The target is a general secretion pathway domain protein from Bacillaceae.

Target sequence: MRYRMGPLEKEEVAGYIEHRMKQAGAKHPIFTPSALEAIALQSRGWPRVINTLATTCLLYGYQLKKEAIDEEVVRMAAEEMGY

Starting nanobody, numbered sequentially along the chain: QVQLQESGGGLVQAGGSLRLSCAASGSLSDYDSLGWYRQAPGKQRELVAAIYITGKLLYANSVKGRFTISRDNAANTVYLQMNSLKPEDTAVYYCNVIRLELGRPPYDYWGQGTQVTVSS

This is the structural model for those sequences.
């Protein structure tokens, strides 16, 4: 029998990301609700994928001077990661 | 802390080419993004091109098809090949590296810049 932490549920993904953003010093929400939902769907709840996708979104937002990370930024990040 | 030094700038006629180099004092493999930015007089610094840790590339629309970003990890160097240069490409070009971890503040480092002047 193998013990593992399964993928996060959709509601857990948003909380996970927002918590990590607060730890990084965010003073207001950076990801829109639609972006958080898109990350949940694309990652299928797997923490490694969530981290990579969210980090890539933050890079794009920083470099492109986005005020918030929306679903379009998530789509861009997912395309850059490929499969 | 990594130090970045740009080179290869100069004066070139419109339609010409330049190759910029950015030598890093340490390994580039630990950064999530390697990039080139530019700042023209009186304007804000803007992203020109980036290469991500995944190997994917991003270009500003204004330079697509004309500029190519690349890297040489053994030499700890990032390049920007600039072809078909236009006067509006005139700017100071900066090399930048970014490391992000979810839950930690970002680290970014900048070079001193190299001037590119494109004459008509």
């Amino acid at each position: 029998m193998r013990y593992r932490m399964g993928p996060l549920e959709k509601e857990e993904v948003a909380g996970y990301i927002e918590h990590r953003m607060k730890q990084a010093g965010a003073k207001h929400p950076i990801f829109t609700p639609s972006a958080l939902e898109a990350i949940a769907l694309q990652s299928r709840g797997w923490p490694r994928v969530i981290n990579t996708l969210a980090t890539t979104c933050l890079l794009y937002g920083y470099q492109l001077k986005k005020e918030a990370i929306d679903e379009e930024v998530v789509r861009m990040a997912a395309e850059e990661m490929g499969y | 802390q990594v130090q970045l030094q740009e080179s290869g700038g100069g004066l070139v006629q419109a339609g010409g080419s330049l190759r910029l180099s950015c030598a890093a004092s340490g390994s580039l493999s630990d950064y999530d993004s390697l990039g080139w930015y530019r700042q023209a007089p009186g304007k804000q610094r803007e992203l020109v091109a980036a290469i991500y840790i995944t190997g994917k590339l991003l270009y500003a629309n204004s330079v697509k098809g004309r500029f190519t970003i690349s890297r040489d990890n053994a030499a700890n160097t990032v390049y920007l090949q600039m072809n078909s240069l236009k006067p509006e490409d005139t700017a100071v070009y900066y090399c930048n590296v970014i490391r992000l971890e979810l839950g930690r503040p970002p680290y970014d480092y900048w070079g001193q810049g190299t001037q590119v002047t494109v004459s008509s």

All structures and changes in binding described here are computer predictions, not measurements.

What happens when the nanobody's CDR3 loop takes leucine 100 to tyrosine, glycine 103 to isoleucine and aspartate 108 to alanine? The mutant scores below its parent, the starting design, which is kept. Neither settles reliably on the target, so contacts cannot explain the difference.

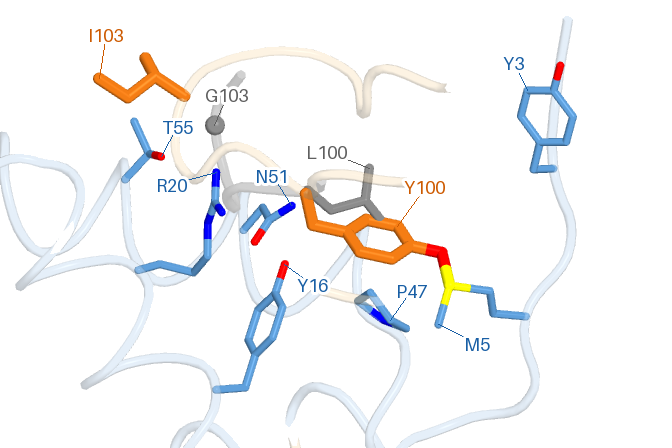
Leucine 100 to tyrosine and glycine 103 to isoleucine near target Tyr16, Arg20 and Thr55, with the old binder overlaid on the new pose, old side chains gray, new ones orange and target residues blue. Throughout, dashed lines are the polar contacts of just the one model drawn; a bond that most other predictions lack is treated as absent in the text.

How does leucine 100 to tyrosine fare alongside isoleucine 98 to valine? Predicted binding is weaker, and the parent stays. This pair enlarges one CDR3 side chain and trims another, but the nanobody's placement remains uncertain.

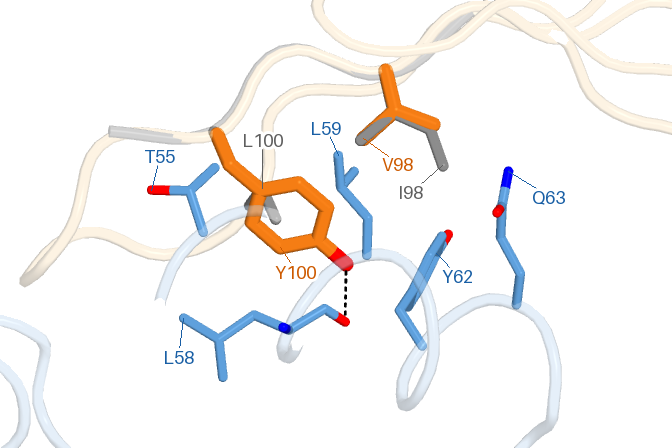
Leucine 100 to tyrosine and isoleucine 98 to valine, with target Leu58, Leu59 and Tyr62.

What about serine 33 to methionine in CDR1, with leucine 100 to phenylalanine and glycine 103 to phenylalanine? Together they are expected to hurt, and they are dropped. The added hydrophobic bulk yields no dependable binding mode to interpret.

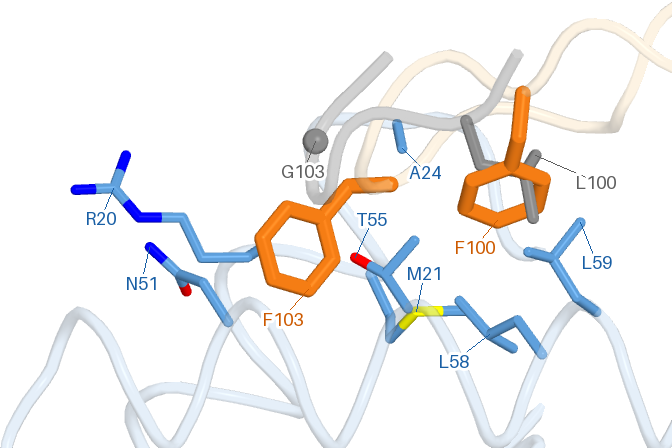
Leucine 100 to phenylalanine and glycine 103 to phenylalanine, with target Arg20, Met21 and Leu58.

What follows from tyrosine 52 to leucine in CDR2, plus glutamate 101 to arginine and leucine 102 to methionine in CDR3? This mutant is predicted to bind worse and is set aside. It reverses a charge and removes an aromatic ring, but with its position unresolved, the cause is unknown.

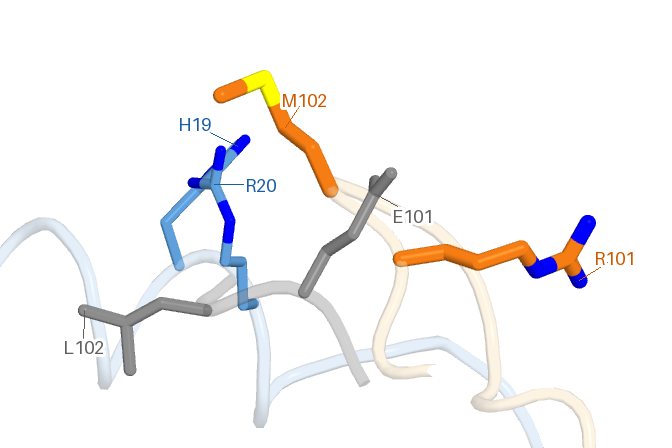
Leucine 102 to methionine and glutamate 101 to arginine near target His19 and Arg20, with the old binder overlaid on the new pose.

How do leucine 58 to isoleucine in CDR2, glycine 103 to aspartate and arginine 104 to methionine compare with the parent? The mutant scores below it, so the starting design remains. CDR3 becomes more negative, and there are still no trustworthy contacts to compare.

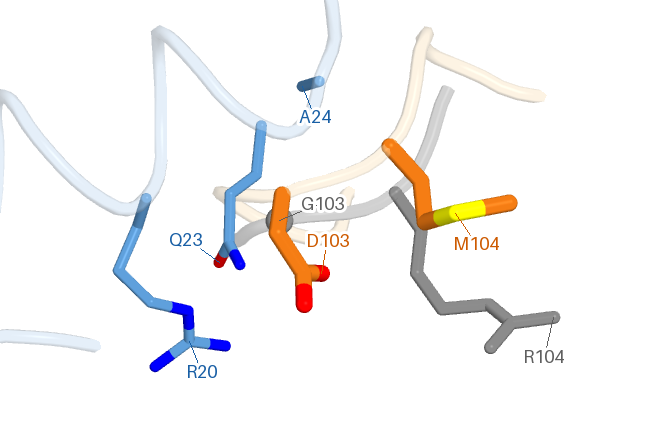
Glycine 103 to aspartate and arginine 104 to methionine, with target Arg20, Gln23 and Ala24.

What does aspartate 32 to asparagine, in CDR1, do alone? Predicted binding is much stronger, and this mutant becomes the parent. The nanobody now adopts a well-defined position against the target's helices, with Asn32 just grazing target Thr55 and Leu59. So light a contact hardly explains the gain. Perhaps a neutral amide is easier than a charged carboxylate to shield from water beside a leucine, or perhaps it favors a different loop shape.

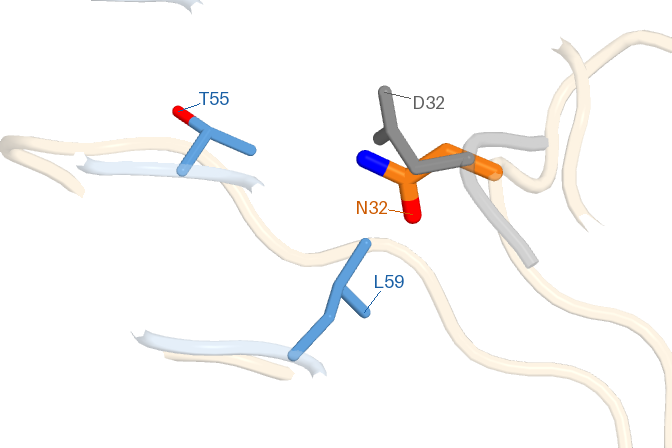
Aspartate 32 to asparagine, with target Thr55 and Leu59.

What is the effect of asparagine 32 to methionine? It is expected to hurt badly, and Asn32 stays. The light contact with target Thr55 and Leu59 gives way to an uncertain placement of the whole nanobody. Methionine is also neutral, so losing aspartate's charge is not enough; asparagine's compact, polar shape may matter too.

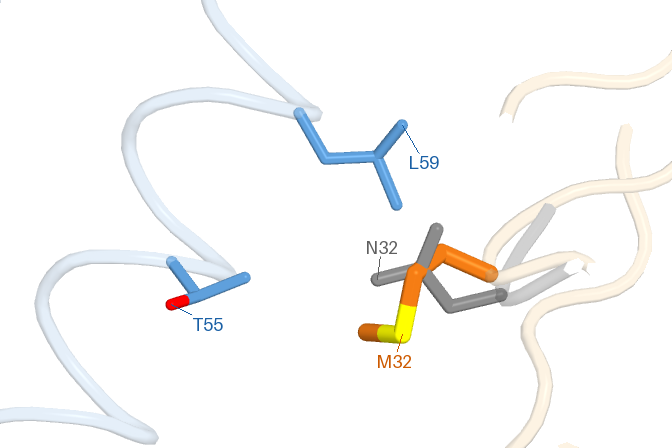
Asparagine 32 to methionine, with target Thr55 and Leu59.

How does CDR3 respond to isoleucine 98 to valine, leucine 102 to proline and aspartate 108 to threonine? The mutant scores far below the parent and is discarded. In the parent, Ile98 rests on target Tyr62 and Gln63, and Asp108 hydrogen-bonds to that tyrosine. Leu102 lies against target Arg20, Met21 and Ala54, while its backbone hydrogen-bonds to target Arg20 and Thr55. The mutant has no reliable docking position. Proline restricts the backbone and lacks an amide hydrogen, making it a plausible culprit, though the other mutations could contribute.

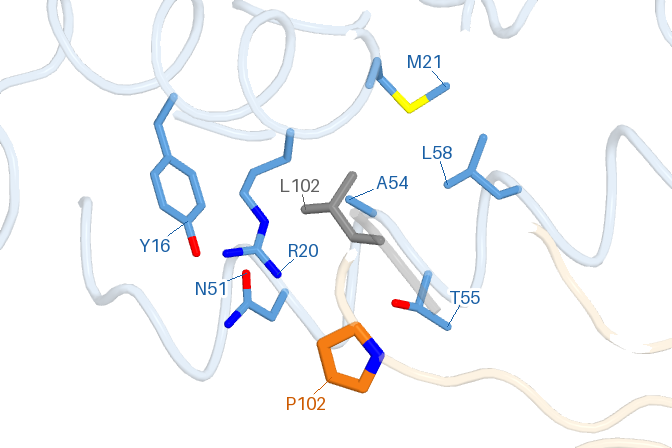
Leucine 102 to proline, with the mutant overlaid on the parent's pose near target Arg20, Met21, Ala54 and Thr55.

What comes of serine 33 to arginine, leucine 100 to methionine and proline 105 to arginine? Predicted binding is far weaker, so the parent is retained. Its Ser33 hydrogen-bonds to target Gln63, its Leu100 nestles against target Leu58, Leu59 and Tyr62, and its Pro105 sits on target Ala24. None of these can be traced in the poorly defined mutant complex. Long, charged arginines may fit badly where compact residues served.

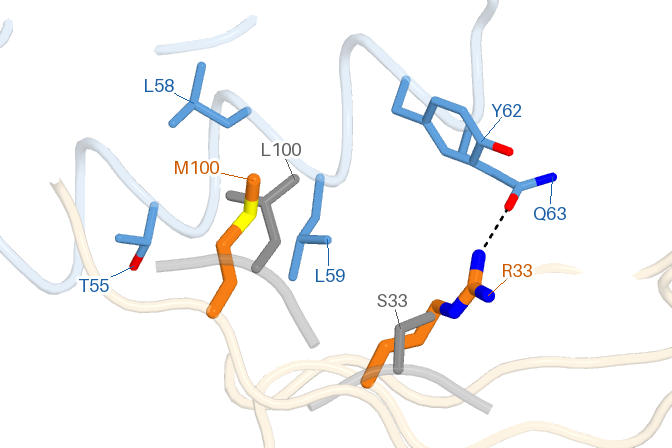
Leucine 100 to methionine and serine 33 to arginine, with target Leu58, Leu59, Tyr62 and Gln63.

What about threonine 54 to valine in CDR2 with isoleucine 98 to threonine? The pair is expected to hurt and is not kept. Nanobody position 54 has no lasting target contact with either side chain. Thr98 still meets target Tyr62 but loses isoleucine's contact with Gln63, and a smaller, more polar residue probably covers this surface less well.

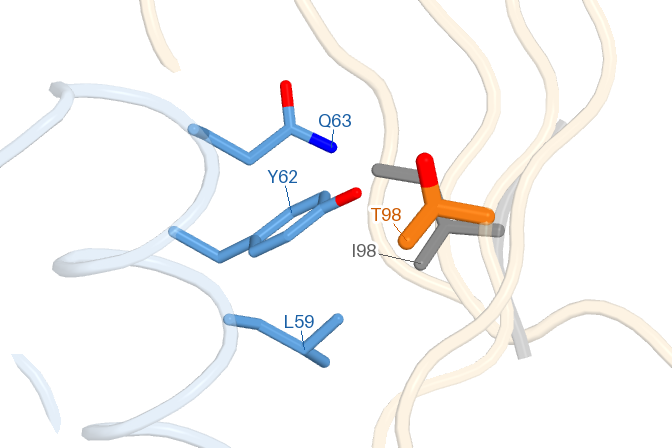
Isoleucine 98 to threonine, with target Leu59, Tyr62 and Gln63.

How do leucine 100 to phenylalanine, leucine 102 to tyrosine and arginine 104 to glutamate fare? The mutant is predicted to bind much worse, and the parent stands. The nanobody's Arg104 only skims target Ala24, whereas both leucines are closely packed against the target. The docked arrangement becomes uncertain, possibly because rigid rings do not fit the leucines' spaces.

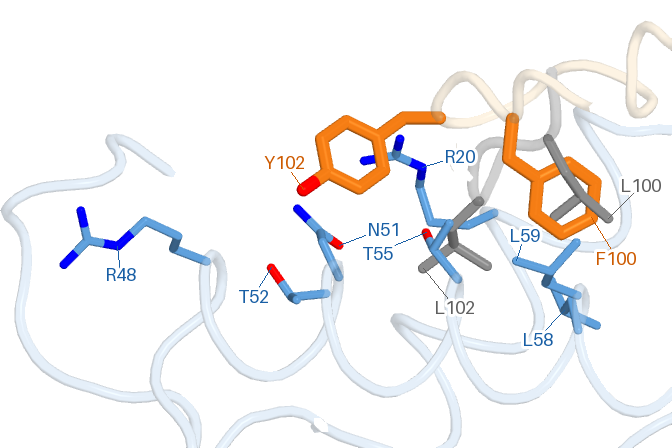
Leucine 102 to tyrosine and leucine 100 to phenylalanine, with target Arg20, Thr55, Leu58 and Leu59.

What results from tyrosine 52 to leucine, leucine 100 to histidine and leucine 102 to isoleucine? This combination scores far below the parent and is left behind. The parent's Tyr52 lies against target Leu59, Tyr60 and Gln63 and hydrogen-bonds to the glutamine, but the mutant cannot be placed with confidence. Polar histidine may suit the hydrophobic patch at target Leu58 and Leu59 poorly, and isoleucine's branching may disturb the bonded backbone at nanobody position 102. Their effects cannot be separated.

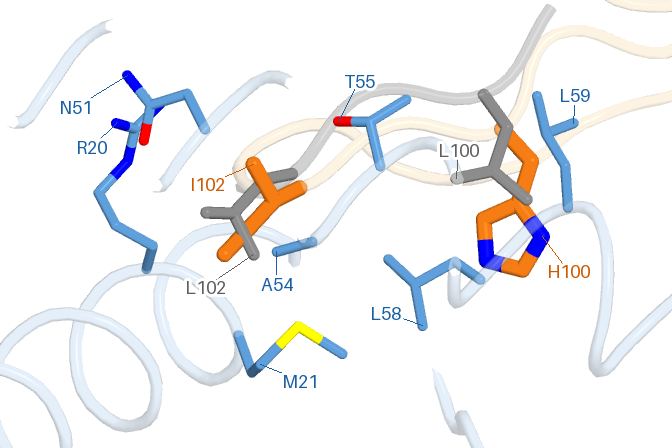
Leucine 102 to isoleucine and leucine 100 to histidine, with target Arg20, Met21, Leu58 and Leu59.

What happens with threonine 54 to arginine and isoleucine 98 to phenylalanine? Predicted binding falls steeply, and neither is carried forward. Arg54 brushes target Thr52 and Met81, where threonine had no steady partner. Phe98 keeps target Tyr62 and exchanges Gln63 for Leu59. These modest shifts do not account for so large a drop.

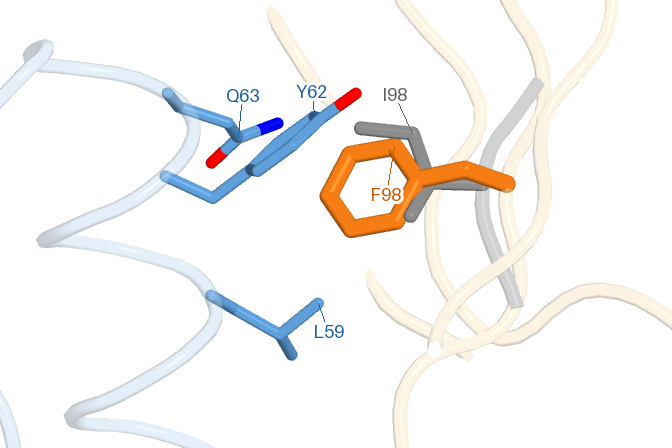
Isoleucine 98 to phenylalanine, with target Leu59, Tyr62 and Gln63.

How do tyrosine 52 to alanine and leucine 100 to valine compare with the parent? The mutant scores above it and takes its place. Ala52 gives up tyrosine's packing and hydrogen bond and only grazes target Glu80, while Val100 keeps leucine's partners, target Leu58, Leu59 and Tyr62. Elsewhere, the nanobody's Ser33 gains contact with target Leu59 and its Leu102 with target Leu58, although its Ile98 loses target Gln63. Smaller side chains may let the loops settle closer, but neither mutation can be credited alone.

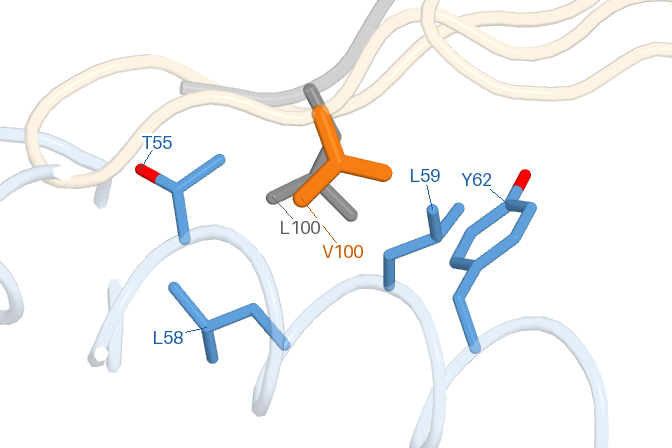
Leucine 100 to valine, with target Thr55, Leu58, Leu59 and Tyr62.

What do serine 33 to arginine, leucine 58 to serine and glycine 103 to serine do together? They are expected to hurt greatly, so the parent is unchanged. Its Leu58 only brushes target Gln63, and its Gly103 skims target Arg20, Gln23 and Ala24. Its Ser33 is more engaged, resting on target Leu59 and hydrogen-bonding to Gln63. As in the earlier mutant with Arg33, no clear docking position survives, which suggests crowding without proving it.

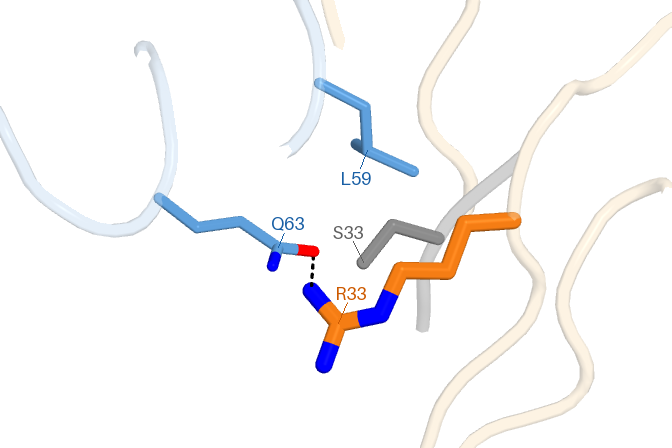
Serine 33 to arginine, with target Leu59 and Gln63.

What about isoleucine 53 to serine in CDR2, with glutamate 101 to tyrosine and arginine 104 to glutamate? This mutant is predicted to bind better and becomes the parent. Glu101 only grazes target Thr55 and Leu58, whereas Tyr101 sits firmly on Thr55, probably helped by its broad ring. Nanobody position 53 still has no steady contact, and position 104 still skims target Ala24. The framework's Tyr37 also gains a hydrogen bond to the backbone of target Gln63. Tyr101 is the likeliest contributor, though it is never tested alone.

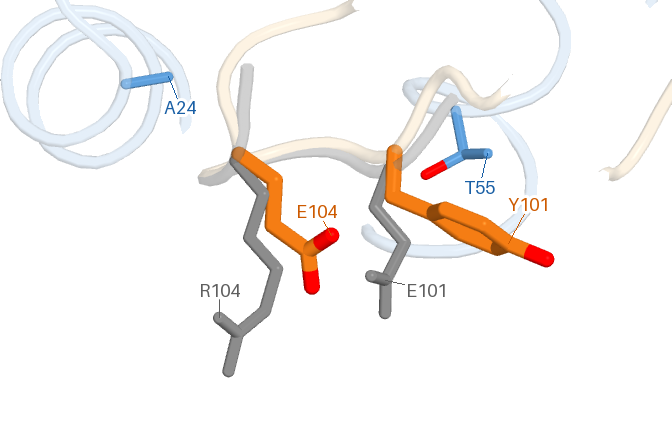
Glutamate 101 to tyrosine and arginine 104 to glutamate, with target Ala24 and Thr55.

How do serine 33 to alanine, leucine 102 to tyrosine and glycine 103 to arginine fare? Predicted binding is much weaker, and the parent is kept. The mutant's placement is unreliable. Alanine lacks the hydroxyl that serine can offer target Gln63, tyrosine may overfill leucine's space by target Met21, Ala54 and Leu58, and arginine brings bulk and positive charge near target Arg20. Any of these could be responsible.

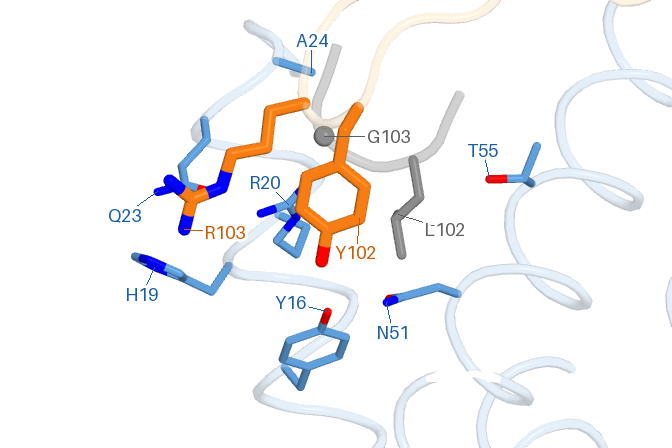
Leucine 102 to tyrosine and glycine 103 to arginine, with the mutant overlaid on the parent's pose near target Arg20, Ala24 and Thr55.

What follows from asparagine 32 to valine, tyrosine 101 to serine and aspartate 108 to isoleucine? The mutant scores far below the parent and is not adopted. Val32 rests on target Leu59, as Asn32 does in the parent, but Ser101 only brushes target Thr55 and Leu58. Ile108 still lies against target Tyr62 but cannot make aspartate's hydrogen bond. The nanobody also loses Tyr37's bond to target Gln63 and Leu102's contact with target Leu58. The drop probably reflects these losses together.

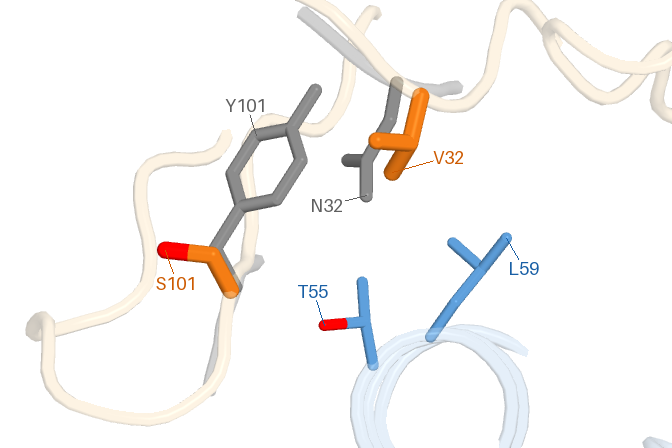
Tyrosine 101 to serine and asparagine 32 to valine, with target Thr55 and Leu59.

The best design overall carries Asn32, Ala52, Ser53, Val100, Tyr101 and Glu104. It scores far above the starting nanobody, and its interface is predicted with confidence.

Final sequence: QVQLQESGGGLVQAGGSLRLSCAASGSLSDYNSLGWYRQAPGKQRELVAAIASTGKLLYANSVKGRFTISRDNAANTVYLQMNSLKPEDTAVYYCNVIRVYLGEPPYDYWGQGTQVTVSS

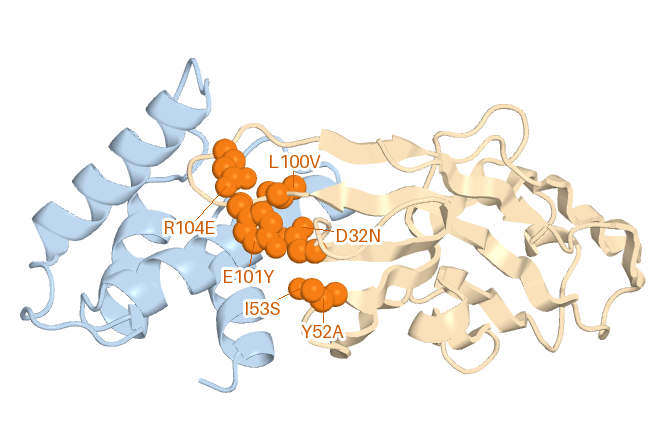
The whole final complex, with the target pale blue, the nanobody pale orange and side chains that differ from the start as orange spheres.

The predictions favor a binder that covers the target's helical patch of Leu58, Leu59 and Tyr62 with modestly sized aliphatic side chains. In CDR3, Val100 meets all of that patch, and Ile98 rests on target Tyr62. Leu102 fits against target Arg20, Met21, Ala54 and Leu58, with backbone hydrogen bonds to Arg20 and Thr55. Around this core, the nanobody's Tyr101 covers target Thr55, Pro105 meets target Ala24, and Pro106 meets target Tyr62.

Small polar residues are favored at the edges. The nanobody's Asn32, the only gain traced to a single mutation, lies against target Leu59. Its Ser33 hydrogen-bonds to target Gln63, and its Asp108 to target Tyr62. In the framework, Tyr37 bonds to the backbone of target Gln63, and the backbone of Arg45 to target Lys65. In CDR2, Lys56 and Leu58 rest on target Glu80 and Tyr60 respectively, and position 52 does not need a large side chain.

The predictions disfavor aspartate or methionine at nanobody position 32. They also argue against rings at 100, arginine at 33, and replacing Ile98, Leu102, Gly103 or Asp108, though those warnings are less certain because each comes from mutants with several mutations.